The starting design is a 75-residue minibinder that lays its first and third helices against the target, an ArnR1-like winged helix-turn-helix domain-containing protein from Spirosoma. All structures and binding outcomes here are computed predictions, not measurements.

Target sequence: MIITFAQYSILMATQRCATFSQVEQQTSFDRMMIDYYIMGLLNIGLLKASDENANETTCYELTDLGENYIDDYERANPDLIIKRFVS

Starting binder sequence: FSLEIFVEVELEAVRVIREAKKKGETDAKKVARKIKKAVSKFVKKKELSVFVKLIIDILENAGFDVDSLEDILNN

In silico complex, binder last:
Amino acid sequence: MIITFAQYSILMATQRCATFSQVEQQTSFDRMMIDYYIMGLLNIGLLKASDENANETTCYELTDLGENYIDDYERANPDLIIKRFVS
Amino acid sequence: FSLEIFVEVELEAVRVIREAKKKGETDAKKVARKIKKAVSKFVKKKELSVFVKLIIDILENAGFDVDSLEDILNN
């Protein structure tokens, strides 16, 4: 099972607990795209939502599986590795 | 829109970018125009604005100069 560049970008933005707004800021993606991708990533278990920190603001963070998918993506796609998140 | 449409557009954009790099193409504007044409089978021209920042980001990470690409992708 492989992920896309946009999914990889969102996972990179959530290496620490990140709100929807923080993911939007780090990726610069359209809000609708982020919403659909986050829902998909939650469904397949690459992200998890934390409801404990905010009444109105959900925080998203990587699962162990999500970290494995990042590693697999970077191994398969060395030409598309995101530099700005690692710096 | 659906998740499948976002994935299809993104995979098509990556395919075009990699093909262009294999040919030695360095003109990001030409590649952006090819991406726009190639993804038209998944999205209408007016819907493409949702994908502009994604396409630019992939091009930039692939090593292209992305100055002024928003105009080409948005028309």
């Amino acid at each position: 099972m492989i992920i896309t560049f946009a999914q990889y970008s969102i996972l990179m933005a959530t290496q620490r607990c990140a709100t929807f707004s923080q993911v939007e800021q780090q990726t610069s993606f359209d809000r609708m795209m982020i919403d659909y991708y986050i829902m998909g990533l939650l469904n397949i278990g690459l992200l998890k939502a934390s409801d404990e920190n905010a009444n109105e603001t959900t925080c998203y963070e990587l699962t162990d599986l999500g970290e494995n998918y990042i590693d697999d993506y970077e191994r398969a796609n060395p030409d598309l590795i995101i530099k700005r998140f690692v710096s | 829109f659906s998740l499948e449409i976002f994935v299809e557009v993104e995979l098509e954009a990556v395919r075009v970018i990699r093909e262009a790099k294999k040919k030695g193409e360095t003109d990001a504007k030409k590649v952006a125009r090819k991406i726009k044409k190639a993804v038209s089978k998944f999205v209408k021209k007016k819907e493409l604005s949702v994908f502009v920042k994604l396409i630019i980001d992939i091009l930039e990470n692939a090593g292209f100069d992305v100055d002024s690409l928003e105009d080409i992708l948005n028309n």

On binder helix 1, Phe6 rests against the target's methionines and tyrosines, Glu10 meets the backbone of target Phe5 and Ala6, and Arg18 pairs with target Asp79. Binder helix 3 covers target Phe5 and Phe29. Every mutation is in the binder, and each variant is built from and compared with the best design so far.

Binder Leu11 grazes target Thr4, Val14 touches target Leu80, and Asp57 meets target Phe5 and Arg84. Is predicted binding lower or higher after L11S, V14L and D57H? Lower. Binder Ser11 makes no lasting contact, Leu14 keeps the same partner, and His57 lies against target Phe5 and Phe29 without the salt bridge to Arg84. Binder Phe6 and Val7 also lose contacts, so a less snug helix 1 may contribute.

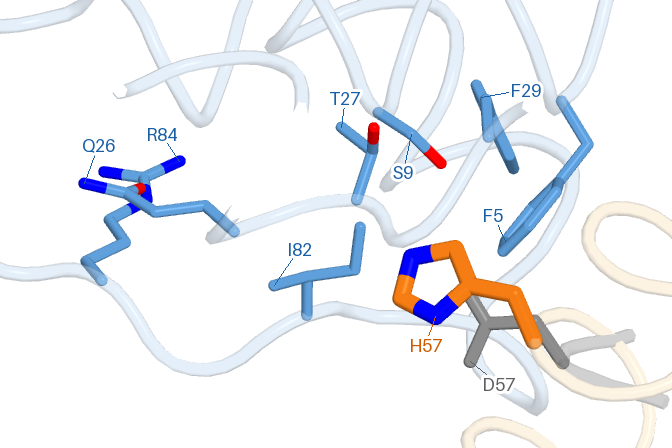
D57H near target Phe5, Phe29 and Arg84, with the old side chain gray, the new one orange and target residues blue. Dashes in these pictures mark polar contacts in a single prediction; only those that persist from model to model count as bonds in the text.

Binder Phe6 nestles among target Met32, Met33, Tyr36 and Tyr37, while Val50 touches target Asp30 and Ile58 touches target Phe5. Do F6V, V50K and I58H hurt predicted binding? Yes, badly. The binder can no longer be placed reliably. Shrinking the ring while making two nonpolar contacts polar probably removes too much hydrophobic surface.

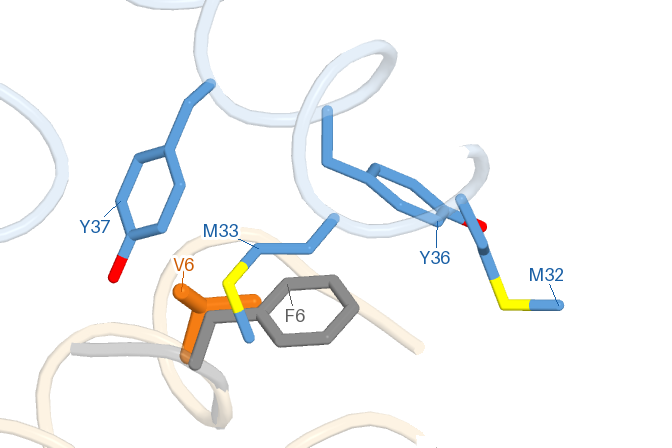
F6V, overlaid on the earlier pose, beside target Met32, Met33, Tyr36 and Tyr37.

Binder Leu3 touches target Tyr37, Arg18 bonds to target Asn77 and Asp79, and Leu54 sits among target Phe5, Ala6, Phe29 and Met33. Do L3F, R18V and L54S strengthen the binder's modelled hold? No, it gets much weaker, and no dependable pose emerges. Plausibly, serine underfills an oily patch and valine cannot replace arginine's polar bonds.

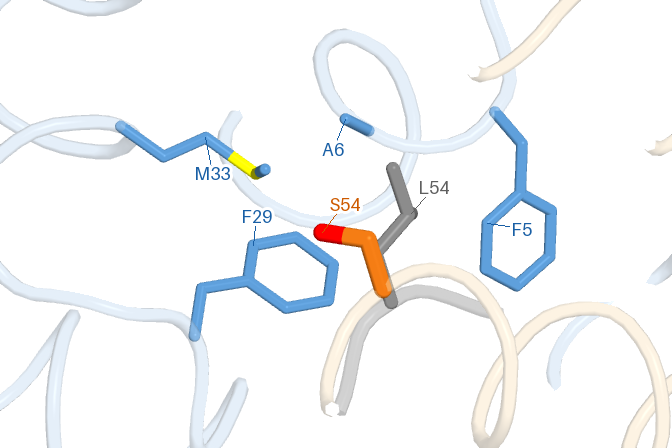
L54S, overlaid on the earlier pose, among target Phe5, Ala6, Phe29 and Met33.

Binder Ile5 has no steady partner, whereas Glu10 hydrogen-bonds to target Thr4, Tyr37 and the backbone of Phe5 and Ala6. Do I5V and E10D tighten or loosen the modelled complex? Neither; it is about the same, and the starting design stays. Binder Val5 remains out of contact. The shorter Asp10 gives up the bonds to target side chains but keeps those to the backbone, suggesting that the latter matter more.

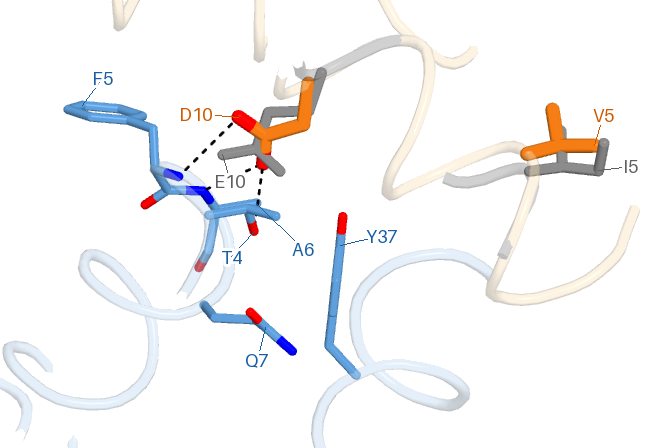
E10D and I5V, with target Thr4, Phe5, Ala6 and Tyr37.

Binder Val14 leans on target Leu80, and Val50 on target Asp30. What is the predicted binding outcome of V14A and V50H? A large reduction. With no trustworthy pose, contacts cannot explain it, though alanine offers less packing surface and histidine may fit poorly where valine sat.

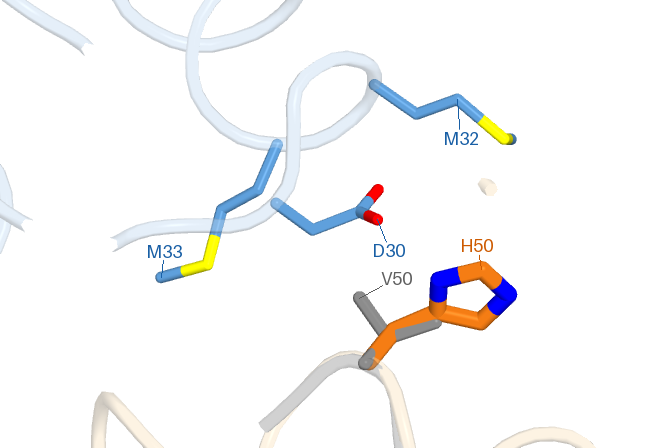
V50H near target Asp30, Met32 and Met33.

Binder Glu10 bonds to target Thr4, Phe5, Ala6 and Tyr37, and binder Asn61 rests against target Phe5 and Ile82. Is computed binding lower or higher after E10D and N61A? Higher, and both mutations are carried forward. Binder Asp10 retains the backbone bonds, while Ala61 touches target Phe5 and Leu80. Since E10D changed little alongside I5V, alanine is the likelier contributor, perhaps because its methyl group fits neatly against these nonpolar residues.

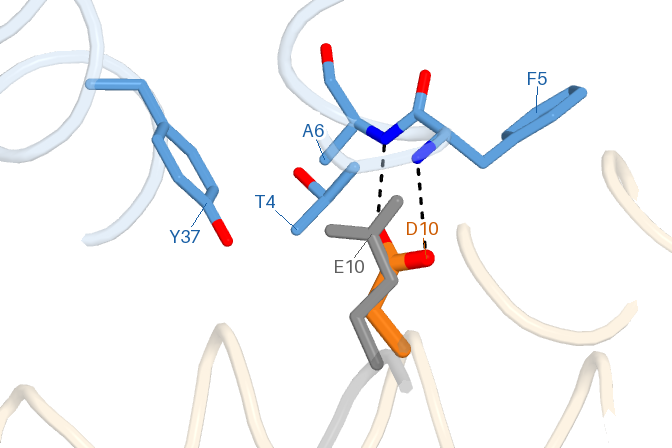
E10D beside target Thr4, Phe5, Ala6 and Tyr37.

Binder Asp10 now holds the target backbone, Lys53 touches target Ser28, and Leu54 contacts target Ala6, Phe29 and Met33. Do D10Y, K53S and L54W hurt modelled binding? Yes, severely, leaving the binder's placement uncertain. Two bulky rings may crowd the interface, and tyrosine is unlikely to reproduce the acid's hydrogen bonds.

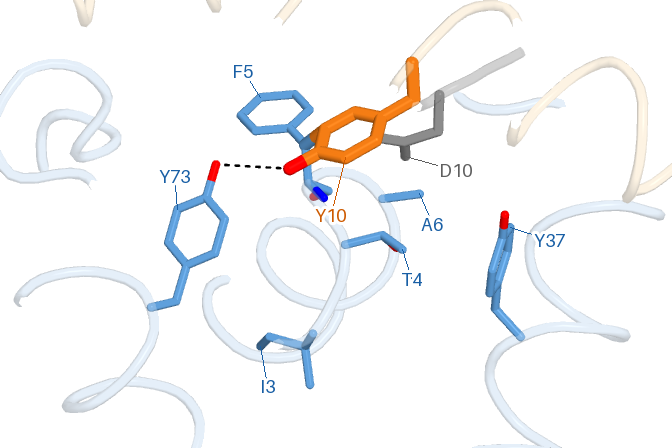
D10Y near target Thr4, Phe5, Ala6 and Tyr37.

Binder Arg18 engages target Asn77 and Asp79, Val50 touches target Asp30, and Ala62 brushes target Asp79 and Leu80. Do R18H, V50Y and A62N strengthen the predicted hold? No, it weakens. Binder His18 still bonds to target Asn77 but forms no salt bridge, Tyr50 finds no steady partner, and Asn62 only grazes target Leu80. Losing both the charge pair and some packing is a likely cause.

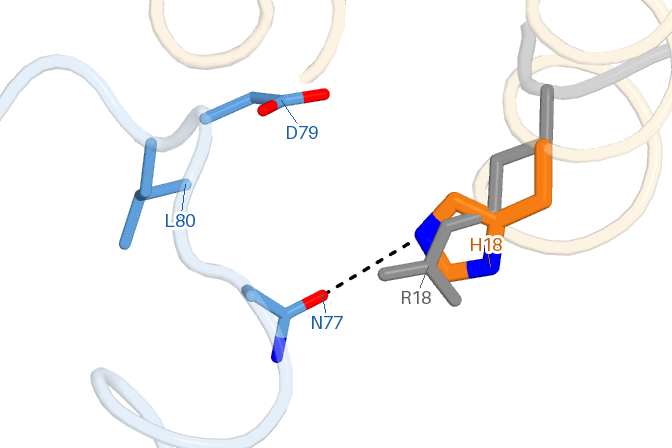
R18H beside target Asn77, Asp79 and Leu80.

Binder Phe6 covers the target's methionine and tyrosine patch, Asp10 bonds to the target backbone, and Asp57 touches target Phe5. Do F6I, D10V and D57L tighten or loosen the computed complex? They loosen it greatly, and no convincing arrangement remains. Added hydrophobicity apparently cannot make up for a broad ring and well-placed hydrogen bond acceptors.

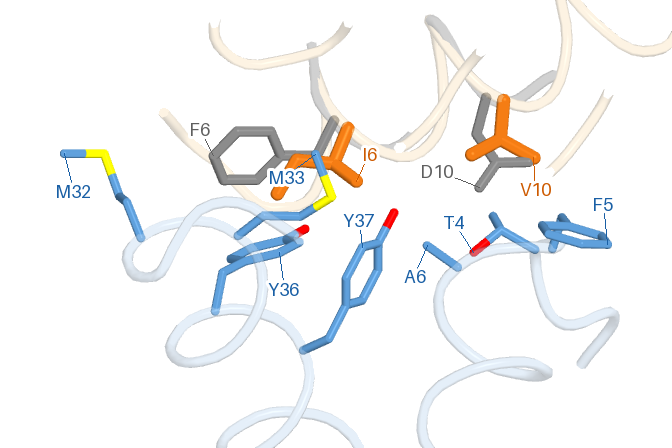
F6I and D10V, overlaid on the earlier pose, with target Phe5, Ala6, Met33 and Tyr37.

Binder Val7 contacts target Thr4 and Tyr37, Asp10 holds the target backbone, and Ala61 meets target Phe5 and Leu80. What is the expected effect of V7F, D10R and A61W on binding? A steep drop, with no reliable pose. All three side chains grow, so crowding is plausible, and arginine puts a hydrogen bond donor where an acceptor sat.

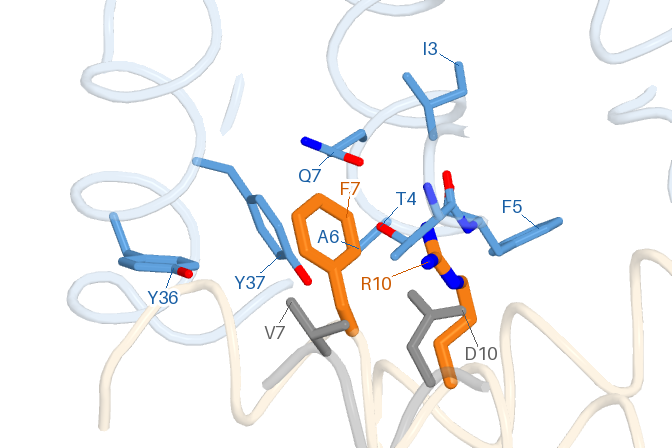
D10R and V7F, overlaid on the earlier pose, near target Thr4, Phe5, Ala6 and Tyr37.

Binder Asp10, Asp57 and Ala61 all touch target Phe5. Is predicted binding lower or higher after D10L, D57H and A61V? Far lower, and the binder has no well-defined position. Leucine resembles aspartate in shape but its side chain cannot accept hydrogen bonds, a likely problem, although the other mutations may share the blame.

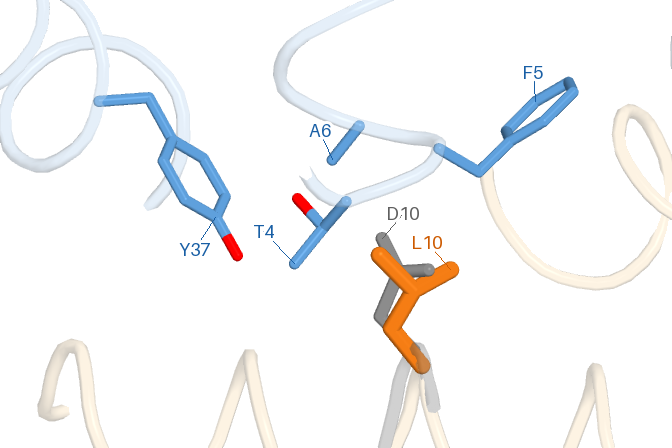
D10L, overlaid on the earlier pose, beside target Thr4, Phe5 and Ala6.

Binder Asp10 bonds to the backbone of target Phe5 and Ala6, and binder Val14 touches target Leu80. Do D10E and V14R hurt computed binding? No, it is essentially unchanged, and neither is kept. Binder Glu10 preserves the backbone bonds. Binder Arg14 adds a hydrogen bond to target Asn77, but binder Arg18 loses both its polar contacts, so gain and loss may cancel.

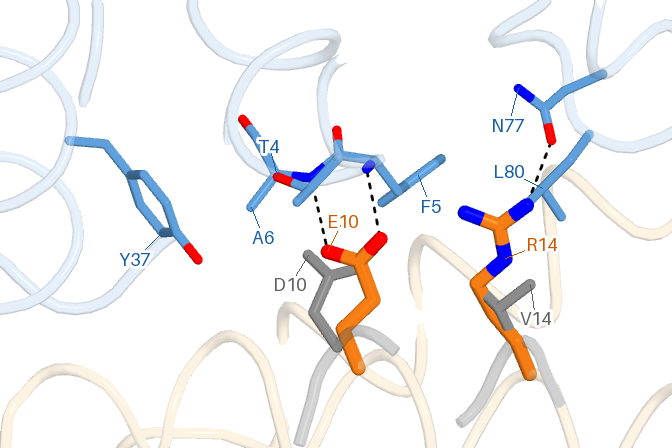
D10E and V14R, with target Phe5, Ala6, Asn77 and Leu80.

Binder Leu3 lies against target Tyr36, Val7 against target Thr4 and Tyr37, and Val14 against target Leu80. Do L3Y, V7S and V14K strengthen the modelled hold? Yes, and this becomes the best design so far. Binder Tyr3 stays on target Tyr36, and Ser7 only skims its neighbours. Binder Lys14 keeps target Leu80 and bonds to Asn77, while binder Arg18 retains its partners. That extra bond may help, as may binder Leu54 regaining target Phe5, though no mutation is isolated.

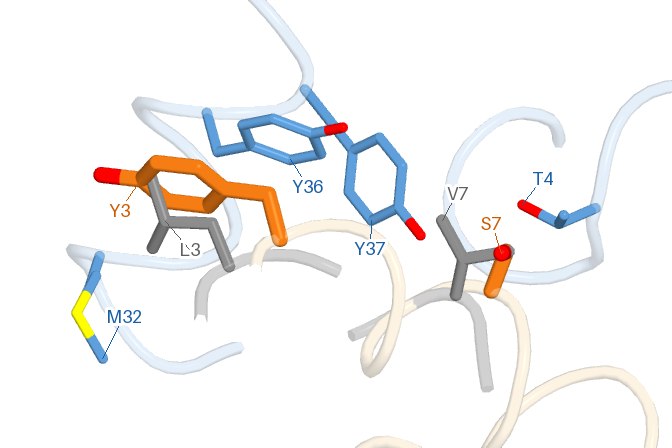
V7S and L3Y near target Thr4, Met32, Tyr36 and Tyr37.

Binder Tyr3 touches target Tyr36, Ile17 has no steady partner, and Ala61 contacts target Phe5 and Leu80, its backbone bonding to target Lys83. Do Y3E, I17V and A61Q tighten or loosen the modelled complex? They loosen it greatly. Binder Glu3 keeps target Tyr36 and adds a backbone hydrogen bond to it, while Val17 stays clear. Binder Gln61 trades target Leu80 and Lys83 for Ile82. The lost ring and the longer side chain at position 61 are both suspects.

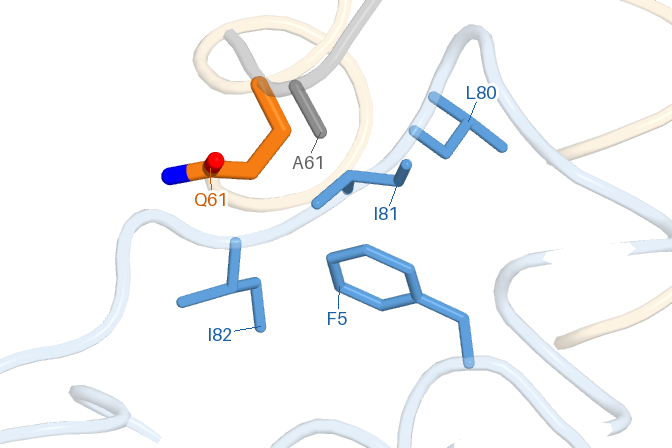
A61Q beside target Phe5, Leu80 and Ile82.

Binder Arg18 bonds to target Asn77 and Asp79, and binder Ile58 presses on target Phe5. What is the predicted binding outcome of R18A and I58T? A large reduction, without a credible pose. Alanine cannot form the salt bridge and threonine offers less nonpolar surface, so two supports probably weaken together.

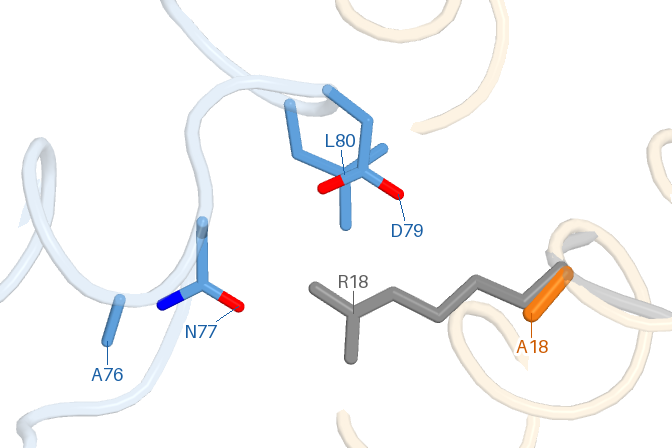
R18A, overlaid on the earlier pose, near target Asn77, Asp79 and Leu80.

Binder Val50, Lys53 and Asp57 touch target Asp30, Ser28 and Phe5, respectively. Is computed binding lower or higher after V50I, K53Q and D57A? Higher, and all three are carried forward. Each keeps its partner, while binder Ile50 also reaches target Met32 and Gln53 reaches target Phe29. Binder Lys14 exchanges its bond to target Asn77 for contact with Phe5. Broader packing, with less charge beside the target's rings, may explain the gain.

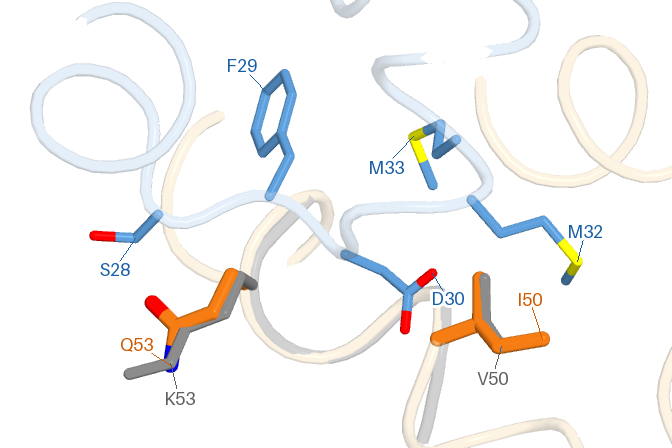
V50I and K53Q along target Ser28, Phe29, Asp30 and Met32.

Binder Tyr3 now spans target Met32 and Tyr36, and binder Ala61 sits against target Phe5 and Leu80. Do Y3E and A61H hurt predicted binding? Yes, greatly. Binder Glu3 touches target Tyr36 and bonds to it through the backbone, but both it and binder Phe6 lose target Met32. Binder His61 shifts from target Leu80 to Ile82. Again, the missing ring, the added bulk or both could be responsible.

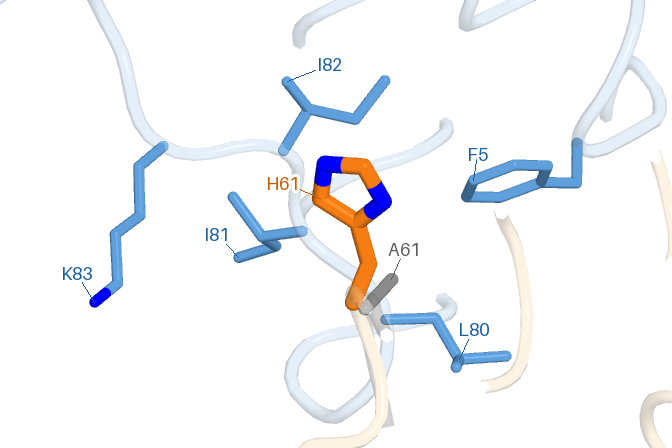
A61H beside target Phe5, Leu80 and Ile82.

Binder Lys14 and Ala61 each contact target Phe5 and Leu80. Do K14V and A61N, which restore the starting residues, strengthen the modelled hold? No, it gets weaker. Binder Val14 reaches only target Leu80, Asn61 swaps target Leu80 for Ile82, and binder Ala57 loses target Phe5. Thinner coverage of that ring seems to outweigh a new bond between binder Asp10 and target Thr4.

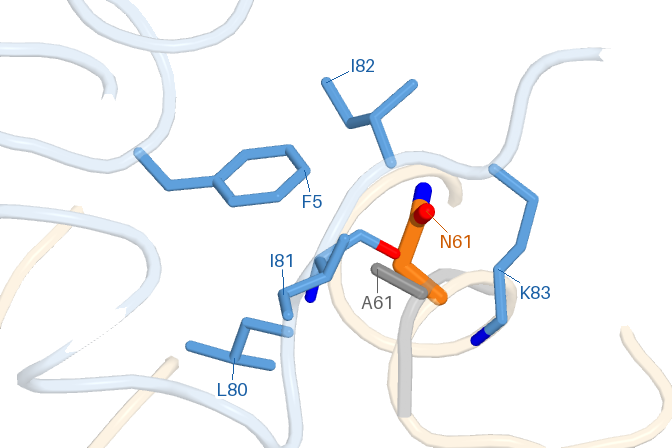
A61N near target Phe5, Leu80 and Ile82.

Binder Asp10 holds the target backbone, Arg18 engages target Asn77 and Asp79, and Ala61 touches target Phe5 and Leu80. Do D10A, R18K and A61G tighten or loosen the computed complex? They loosen it sharply, leaving no secure pose. Lysine preserves the positive charge, but that probably cannot offset removing both the acid's hydrogen bonds and the methyl group at position 61.

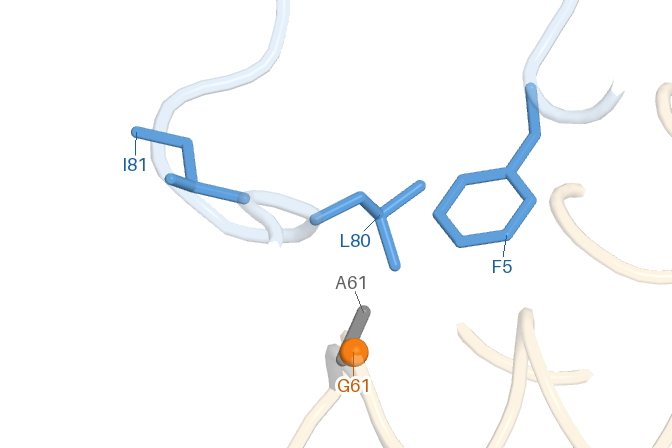
A61G, overlaid on the earlier pose, with target Phe5, Leu80 and Ile81.

The best design overall carries L3Y, V7S, E10D, V14K, V50I, K53Q, D57A and N61A. It is predicted to bind far better than the starting design, and its interface is modelled with confidence.

Final binder sequence: FSYEIFSEVDLEAKRVIREAKKKGETDAKKVARKIKKAVSKFVKKKELSIFVQLIIAILEAAGFDVDSLEDILNN

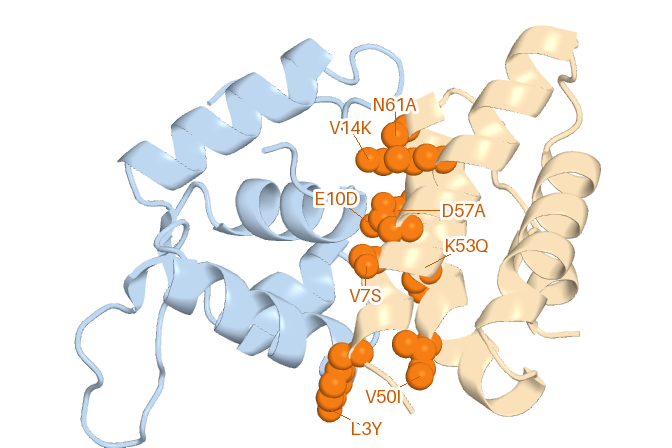
The whole final complex, with the target pale blue, the binder pale orange and side chains that differ from the start as orange spheres.

The predictions favor a broad nonpolar face with two polar anchors, although every variant combines mutations, so preferences at single positions are inferences. One anchor is aspartate or glutamate at binder position 10, bonding to the backbone of target Phe5 and Ala6. These residues begin a helix, where exposed amide groups suit a negative charge. The other is binder Arg18, reaching target Asn77 and Asp79.

For packing, the predictions favor aromatic rings at binder positions 3 and 6 against target Met32 and Tyr36, with binder Phe51 and Leu54 over target Met33. Target Phe5 is best surrounded by binder Ile58, the long chain of Lys14, and alanines at 57 and 61. A branched aliphatic residue at binder position 50 and glutamine at 53 suit the target loop from Ser28 to Asp30. The changes to avoid are those that accompany weaker predicted binding: removing the acid at 10 or the arginine at 18, losing the rings at 3 or 6, putting polar residues at 50, 54 or 58, and replacing the compact alanine at 61 with glycine or a larger side chain.